Q: The target is a PIN domain-containing protein from Cyanophyceae.

Target sequence: MICPTKKLHYWDSCVFLAFLKNEKDKINDCISVLKAAENGQVIIVTSALTFIEVVKLEKGQPKLPKESEEKIRDFFRHEWIYIYDVDRKVGELARELMWQYQALKPKDATHVATAIKARVDVLDTFDDGLLKLSGEIGDPPLIIRKPFFEVQLDLF

Starting minibinder: NAARRILRDIDNALFVLKYFGGPGSNDELDEKVREPLEQIKDILRSSPFDSKTKRRIKRLLRKAIKIAGKDMPNQAAQLEDIVEEVDAS

Predicted structure:
């Protein structure tokens, strides 16, 4: 059977945080991709590094209720979120990217290297530094955009 | 198109509550906030978007905002923005 084409959207940590924090100017775009993932049109791809970066929701925040921590863990267990380990190949590629793009920080290089390894259709991010690299970084060149998926909303 | 935008924003607020309602969220509060929002969806789907309907929607939004209270400040702020959208429409 010819598989319906699912789009692979790589999410870096800032996109996950925008959703989990309910960030006003970003939340609707994040939801558009998540709705597409629920509908089987998208697989969200990320790196295990995301777990290190998604440690708290607000600077100076008091401890989270245990229930909130459990909900965040359960969120990352959905079948439409695929998480790649940071293995030797990713580490070596990330280092090569940092040699070529000296402004690229290790965390960003790891996300980009993981997106390349996973052969994603697009890397979703709010990071202007990464957005500027769209069409330049990676082979084939990686498409890097703010999160978006065209969603049809039924009204009558 | 105002009704369409309002419905989208309500549906997005409900989507957030489905997974994680933001800082301060817990299952009990999330369910209590969800109830009036689901009623707003039903109203928008079944009623013309006139002054009477806008007043009904705003009353339910204010109920949800009161329930969210200080405990879920980002959720309350999101719902207050929707009240402003209704007023501007």
């Amino acid at each position: 059977m010819i598989c319906p084409t699912k789009k692979l959207h790589y999410w870096d940590s800032c996109v996950f945080l925008a959703f989990l924090k309910n960030e006003k100017d970003k939340i609707n775009d994040c939801i558009s991709v998540l709705k597409a993932a629920e509908n089987g049109q998208v697989i969200i791809v990320t790196s295990a590094l995301t777990f290190i970066e998604v440690v708290k929701l607000e600077k100076g925040q008091p401890k989270l209720p245990k229930e909130s921590e459990e909900k965040i863990r359960d969120f990352f267990r959905h079948e439409w979120i695929y998480i790649y380990d940071v293995d030797r190949k990713v580490g070596e590629l990330a280092r090569e990217l940092m040699w070529q793009y000296q402004a690229l920080k290790p965390k960003d290089a790891t996300h980009v290297a993981t997106a390349i390894k996973a052969r994603v259709d697009v890397l979703d991010t709010f990071d202007d530094g990464l957005l500027k690299l769209s069409g330049e970084i990676g082979d084939p060149p990686l498409i890097i955009r703010k999160p978006f998926f065209e969603v049809q909303l039924d009204l009558f | 198109n105002a009704a369409r935008r309002i419905l989208r924003d309500i549906d997005n607020a409900l989507f957030v509550l489905k997974y994680f309602g933001g800082p301060g969220s817990n299952d009990e509060l999330d369910e209590k906030v969800r109830e009036p929002l689901e009623q707003i969806k039903d109203i928008l789907r079944s009623s013309p978007f006139d002054s009477k309907t806008k007043r009904r929607i705003k009353r339910l939004l204010r109920k949800a905002i009161k329930i969210a209270g200080k405990d879920m400040p980002n959720q309350a702020a999101q719902l207050e923005d929707i009240v402003e959208e209704v007023d501007a429409s």

A: All structures and binding outcomes here are computed predictions, not measurements.

Q: What does R8L do in the first trial?

A: It gives a predicted gain. In the binder's first helix, R8 lies against target L153, whereas leucine meets V151. Binder L7 also picks up target F156, and R4 leaves target L155. A nonpolar side chain probably suits this greasy end of the target better than a charged one. R8L enters the baseline, the best design so far.

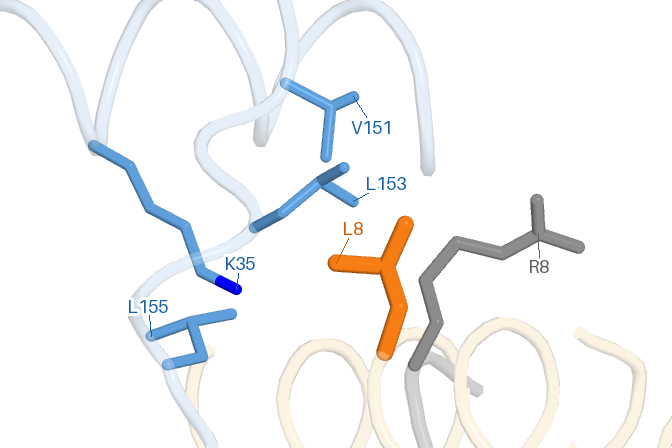
R8L is shown with the old side chain in gray, the new one in orange, and target K35, V151, L153 and L155 in blue. The close-ups each come from a single predicted structure, whose polar contacts are dashed; the text follows the consensus of the predictions, so the two can differ.

Q: And L7K, one position earlier?

A: Predicted affinity rises, so L7K is kept. Lysine touches target F156 as leucine did, plausibly through its hydrocarbon stem. Binder K41 and L44 now join it against that ring, and V16 reaches target I31. The benefit may come from this wider packing more than from the charge.

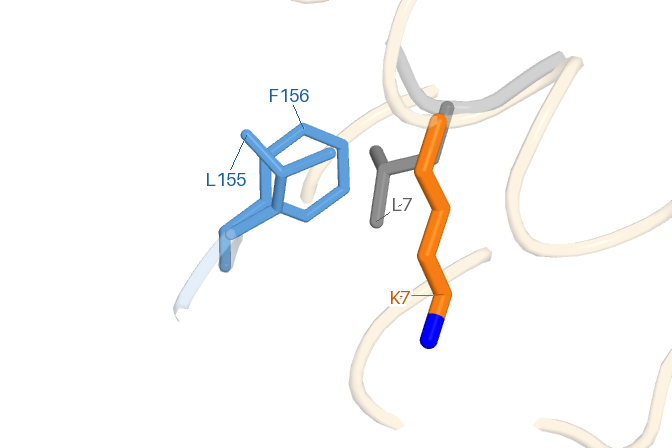
L7K is shown with target L155 and F156.

Q: What comes of D11L, in the same helix?

A: It is predicted to destabilize the complex, and D11 stays. The aspartate forms a salt bridge with target K35. Leucine gives that up for contact with F156, while binder L8 loses target V151 and L155. The new nonpolar contact apparently cannot repay those losses.

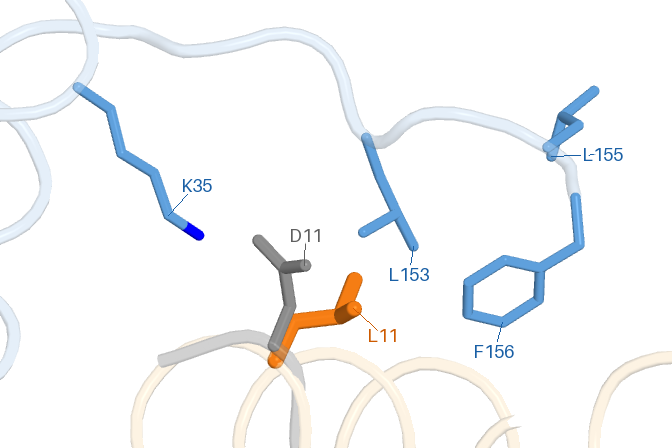
D11L is shown with target K35, L153, L155 and F156.

Q: How does the neighboring N12D fare?

A: Predicted affinity falls sharply, and the edit is dropped. Binder N12 hydrogen-bonds to target N28 and K35 and rests against I31. Aspartate retains I31 and forms a salt bridge with K35, but loses the bond to N28. Binder L8 and L44 also lose contacts at the target's tail. A neutral amide, able to both donate and accept hydrogen bonds, seems to suit this spot beside I31 better than a charge.

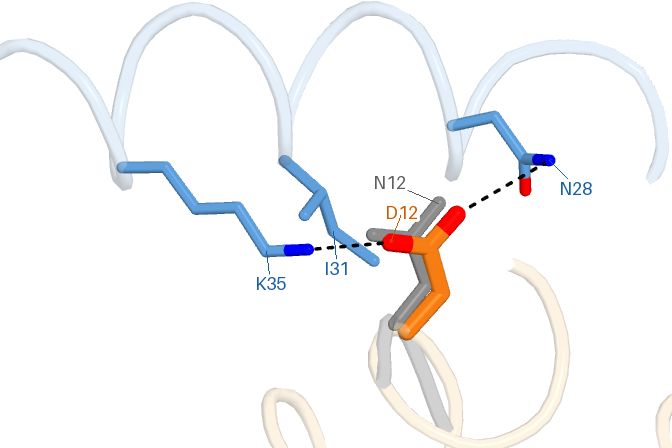
N12D is shown with target N28, I31 and K35.

Q: What happens with G22N+N74Y?

A: The pair brings a large predicted loss, and neither edit is kept. In the binder's loop, position 22 goes from grazing target L20 to grazing target N22. In helix 4, N74 hydrogen-bonds to the backbone of target K21; tyrosine bonds to E58 instead, while still touching target N22. Binder L8 and V16 lose nonpolar contacts too. Losing the backbone bond or glycine's flexibility could each matter, but the two edits cannot be separated.

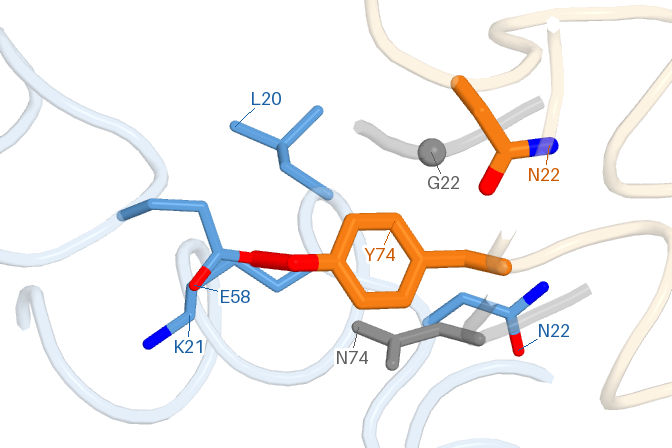
G22N+N74Y is shown with target L20, K21, N22 and E58.

Q: What about P23D, in that loop?

A: The design is predicted to bind much worse, so P23 remains. Proline sits against target K21 and E58, while aspartate finds no lasting partner. Binder F20 gains contacts, but L8 and V16 lose some. Proline's ring probably both supplies packing and shapes the loop, and an acid may be unwelcome near E58.

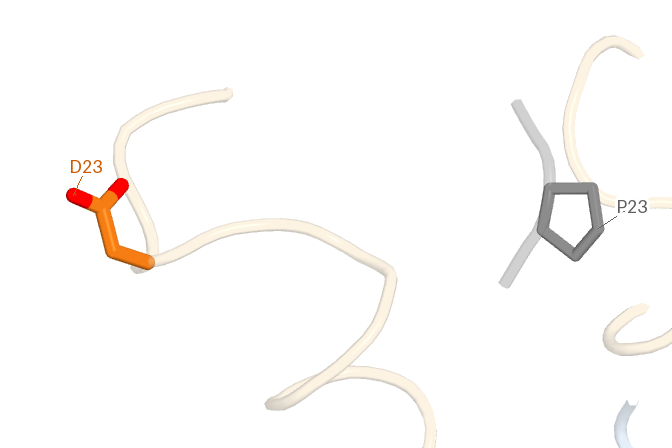
P23D is shown with the old binder overlaid on the new pose and no target residue near enough to draw.

Q: Back in helix 1, what does V16L do?

A: Predicted affinity falls, and valine stays. V16 nestles against target I27 and I31. Leucine keeps both and reaches target F19, but binder F15 loses its own contact with that residue, and L8 loses target V151. The larger side chain may simply displace its neighbor in a space that is already filled.

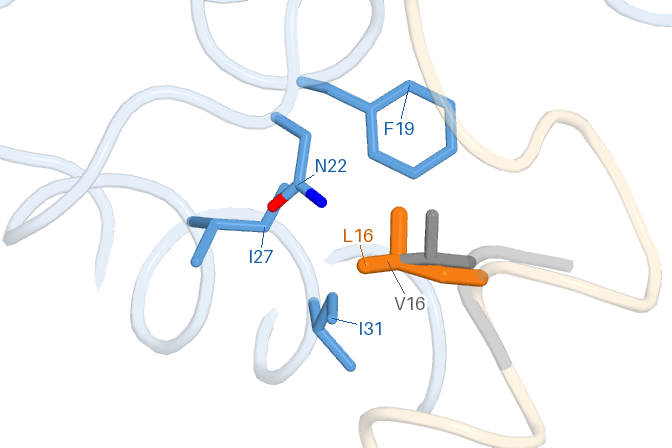
V16L is shown with target F19, N22, I27 and I31.

Q: How does Q75T turn out, in helix 4?

A: It is a predicted loss and is set aside. Both glutamine and threonine hydrogen-bond to target N22, so the local contact does not explain the result. Farther away, binder F20 gains target I72, while K7 and L8 lose their hold on the target's tail. The shorter side chain may keep its bond only by shifting the binder.

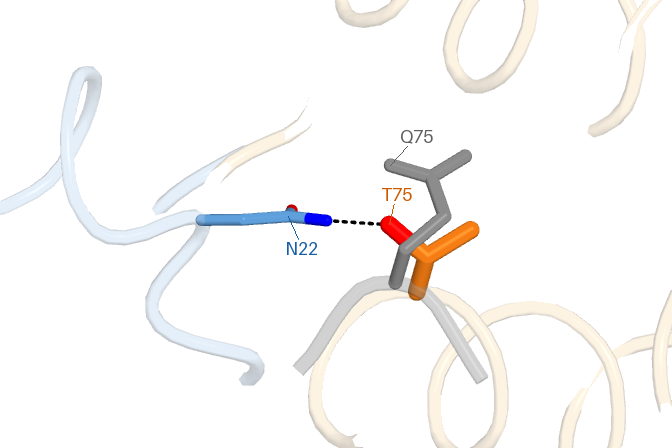
Q75T is shown with target N22.

Q: What is the outcome of D11K?

A: The binder is predicted to bind worse, leaving the baseline as it is. The salt bridge to target K35 disappears, and the new lysine only brushes that like-charged residue. Binder L8 and L44 also lose contacts. With both leucine and lysine ranking below aspartate, the acid's pairing with K35 looks like what matters here.

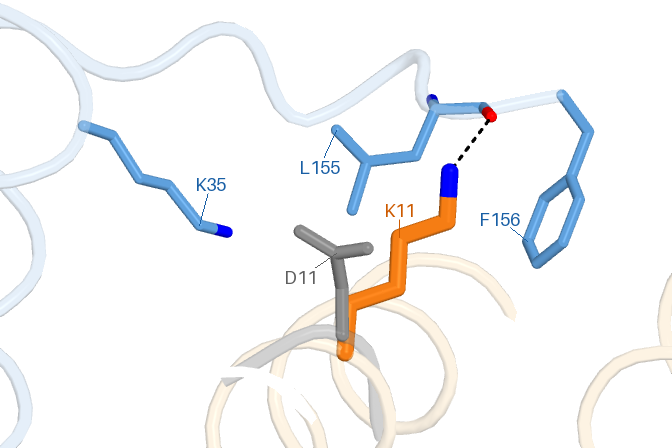
D11K is shown with target K35, L155 and F156.

Q: And D27Q, in helix 2?

A: Predicted affinity is essentially unchanged, so D27 stays. The aspartate forms a salt bridge with target K71 but also sits near the like charge of E67. Glutamine removes both interactions and preserves the backbone hydrogen bond to E67. The lost attraction and the relieved repulsion may roughly cancel.

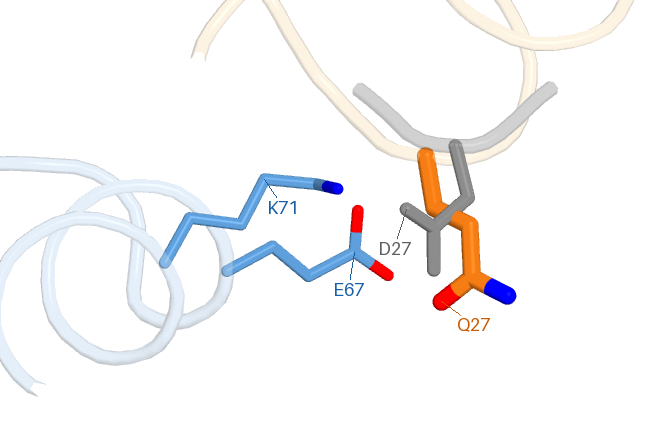
D27Q is shown with target E67 and K71.

Q: What does N26T+Q78N do?

A: The pair is predicted to stabilize the complex, and both edits join the baseline. In the binder's loop, N26 hardly reaches target E67, whereas threonine settles against it. In helix 4, Q78 hydrogen-bonds to target N22, and the shorter asparagine bonds to that residue's backbone. Binder N74 stops touching N22. Closer loop packing or a better placed bond could be responsible, but neither edit is tested alone.

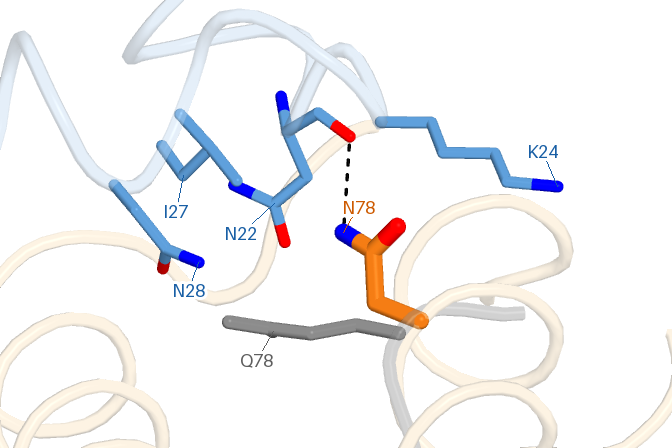
Q78N is shown with target N22, K24, I27 and N28.

Q: How does L8V compare with that baseline?

A: It makes no real difference to predicted binding, and L8 is retained. Leucine and valine both lie against target L155, and with valine, binder I10 also touches F156. This position seems to accept either size of nonpolar side chain.

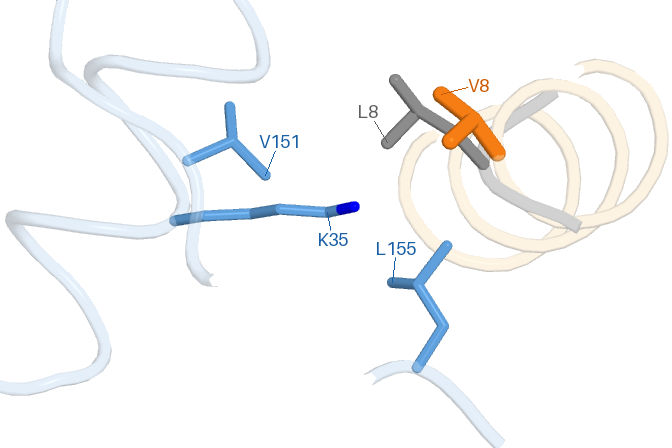
L8V is shown with target K35, V151 and L155.

Q: What follows from S25A+R45K?

A: Predicted affinity falls, and both edits are discarded. Binder S25, in the loop, only skims target S68 and K71, and alanine skims S68 alone. In helix 2, R45 lies against target F156, but lysine has no consistent contact. Binder Q75 also loses its hydrogen bond to target N22. Arginine's flat charged group suits an aromatic ring, which makes R45K a plausible cause, though the trial does not isolate it.

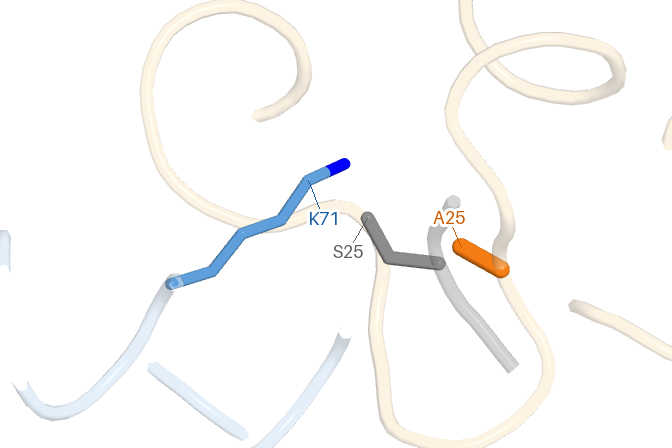
S25A is shown with target K71.

Q: What about K18Y, late in helix 1?

A: It is predicted to destabilize the complex, so K18 stays. Lysine forms a salt bridge with target E38, whereas tyrosine makes no persistent contact. The bond from binder Q75 to target N22 goes as well. The ring appears to offer nothing in exchange for the charge pair.

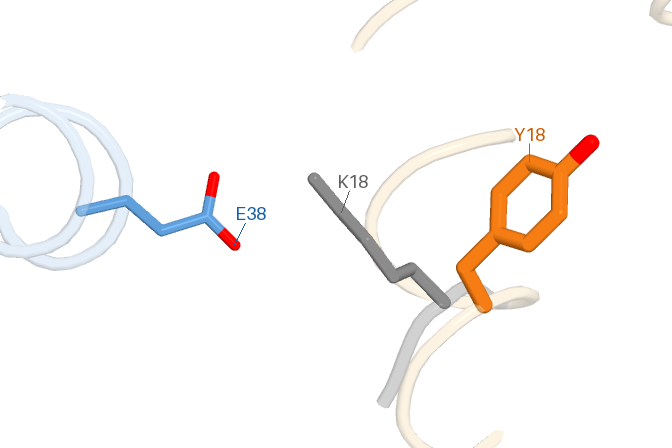
K18Y is shown with target E38.

Q: How does N78D fare?

A: The result is a predicted loss, and N78 is kept. Aspartate still hydrogen-bonds to target N22, but no longer to its backbone. Binder R4, P23 and N74 gain contacts, while V16 loses target I27 and I31, and P23 loses K21. Aspartate cannot donate a hydrogen bond as asparagine does, which may shift the binder at the expense of that packing.

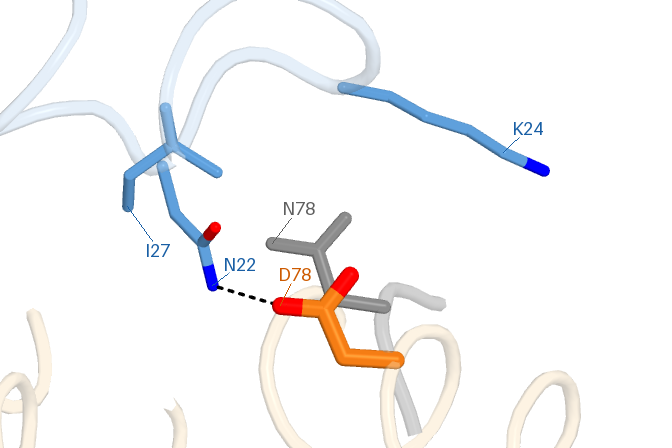
N78D is shown with target N22, K24 and I27.

Q: And Y19L?

A: The design is predicted to bind worse, so tyrosine remains. Binder Y19 sits among target F19, F75, H78 and W80 and hydrogen-bonds to E38. Leucine keeps three of those rings and adds L34, but loses H78 and the bond to E38. Binder V16 and Q75 also lose contacts. The pocket seems to favor an aromatic ring with a polar tip.

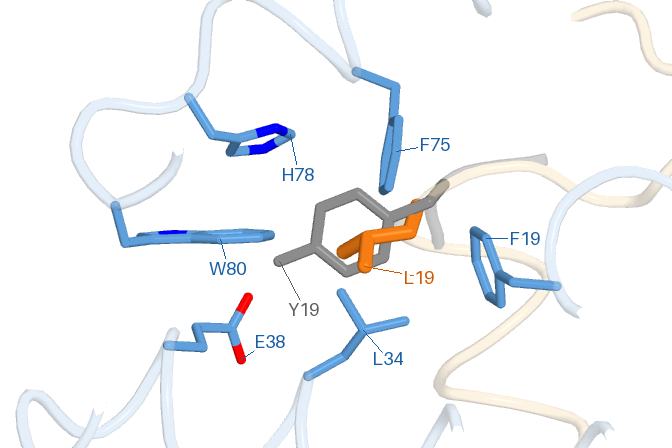
Y19L is shown with target F19, L34, E38, F75, H78 and W80.

Q: Which design is best overall?

A: The one carrying L7K+R8L+N26T+Q78N. It is predicted to bind far better than the start, and its modelled interface is confident.

Final sequence: NAARRIKLDIDNALFVLKYFGGPGSTDELDEKVREPLEQIKDILRSSPFDSKTKRRIKRLLRKAIKIAGKDMPNQAANLEDIVEEVDAS

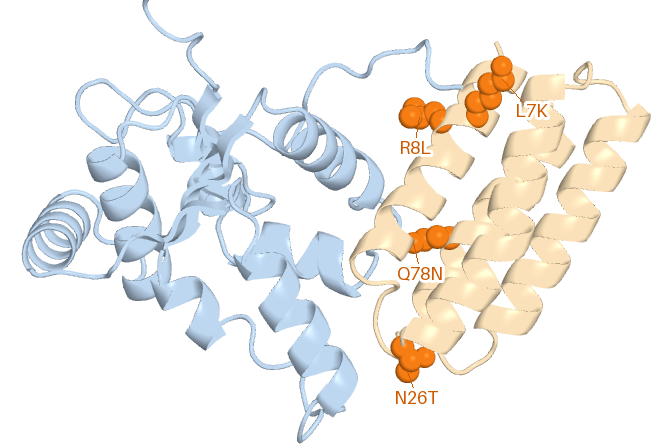
The whole final complex is shown with the target in pale blue, the binder in pale orange, and side chains that differ from the start as orange spheres.

Q: What does this target want from a binder?

A: The predictions favor a nonpolar core. Binder F15 and a compact V16 cover the patch around target I31, and Y19 fills the aromatic pocket while bonding to E38. Binder F20 lies against target L20, L57 and I72, with P23 nearby, though neither F15 nor F20 is varied. At the target's tail, L155 takes leucine or valine at binder position 8, and F156 is surrounded by the long side chains of K7, K41, L44 and R45.

Around that core, the predictions favor matched polar groups: an acid at binder position 11 for target K35, a base at 18 for E38, and a neutral amide at 12 for N28 and K35. Amides at 74, 75 and 78 bond to target K21 and N22, and T26, adopted together with N78, meets E67. Binder D30 and D81 pair with target K71 and K24 but are untested, while position 27 tolerates losing its charge.

The changes to avoid, by these predictions, are acids at binder positions 12, 23 and 78, leucine at 16 or 19, threonine at 75, and giving up the salt bridges at 11 and 18. A new local contact is not enough, since it often comes with lost packing elsewhere.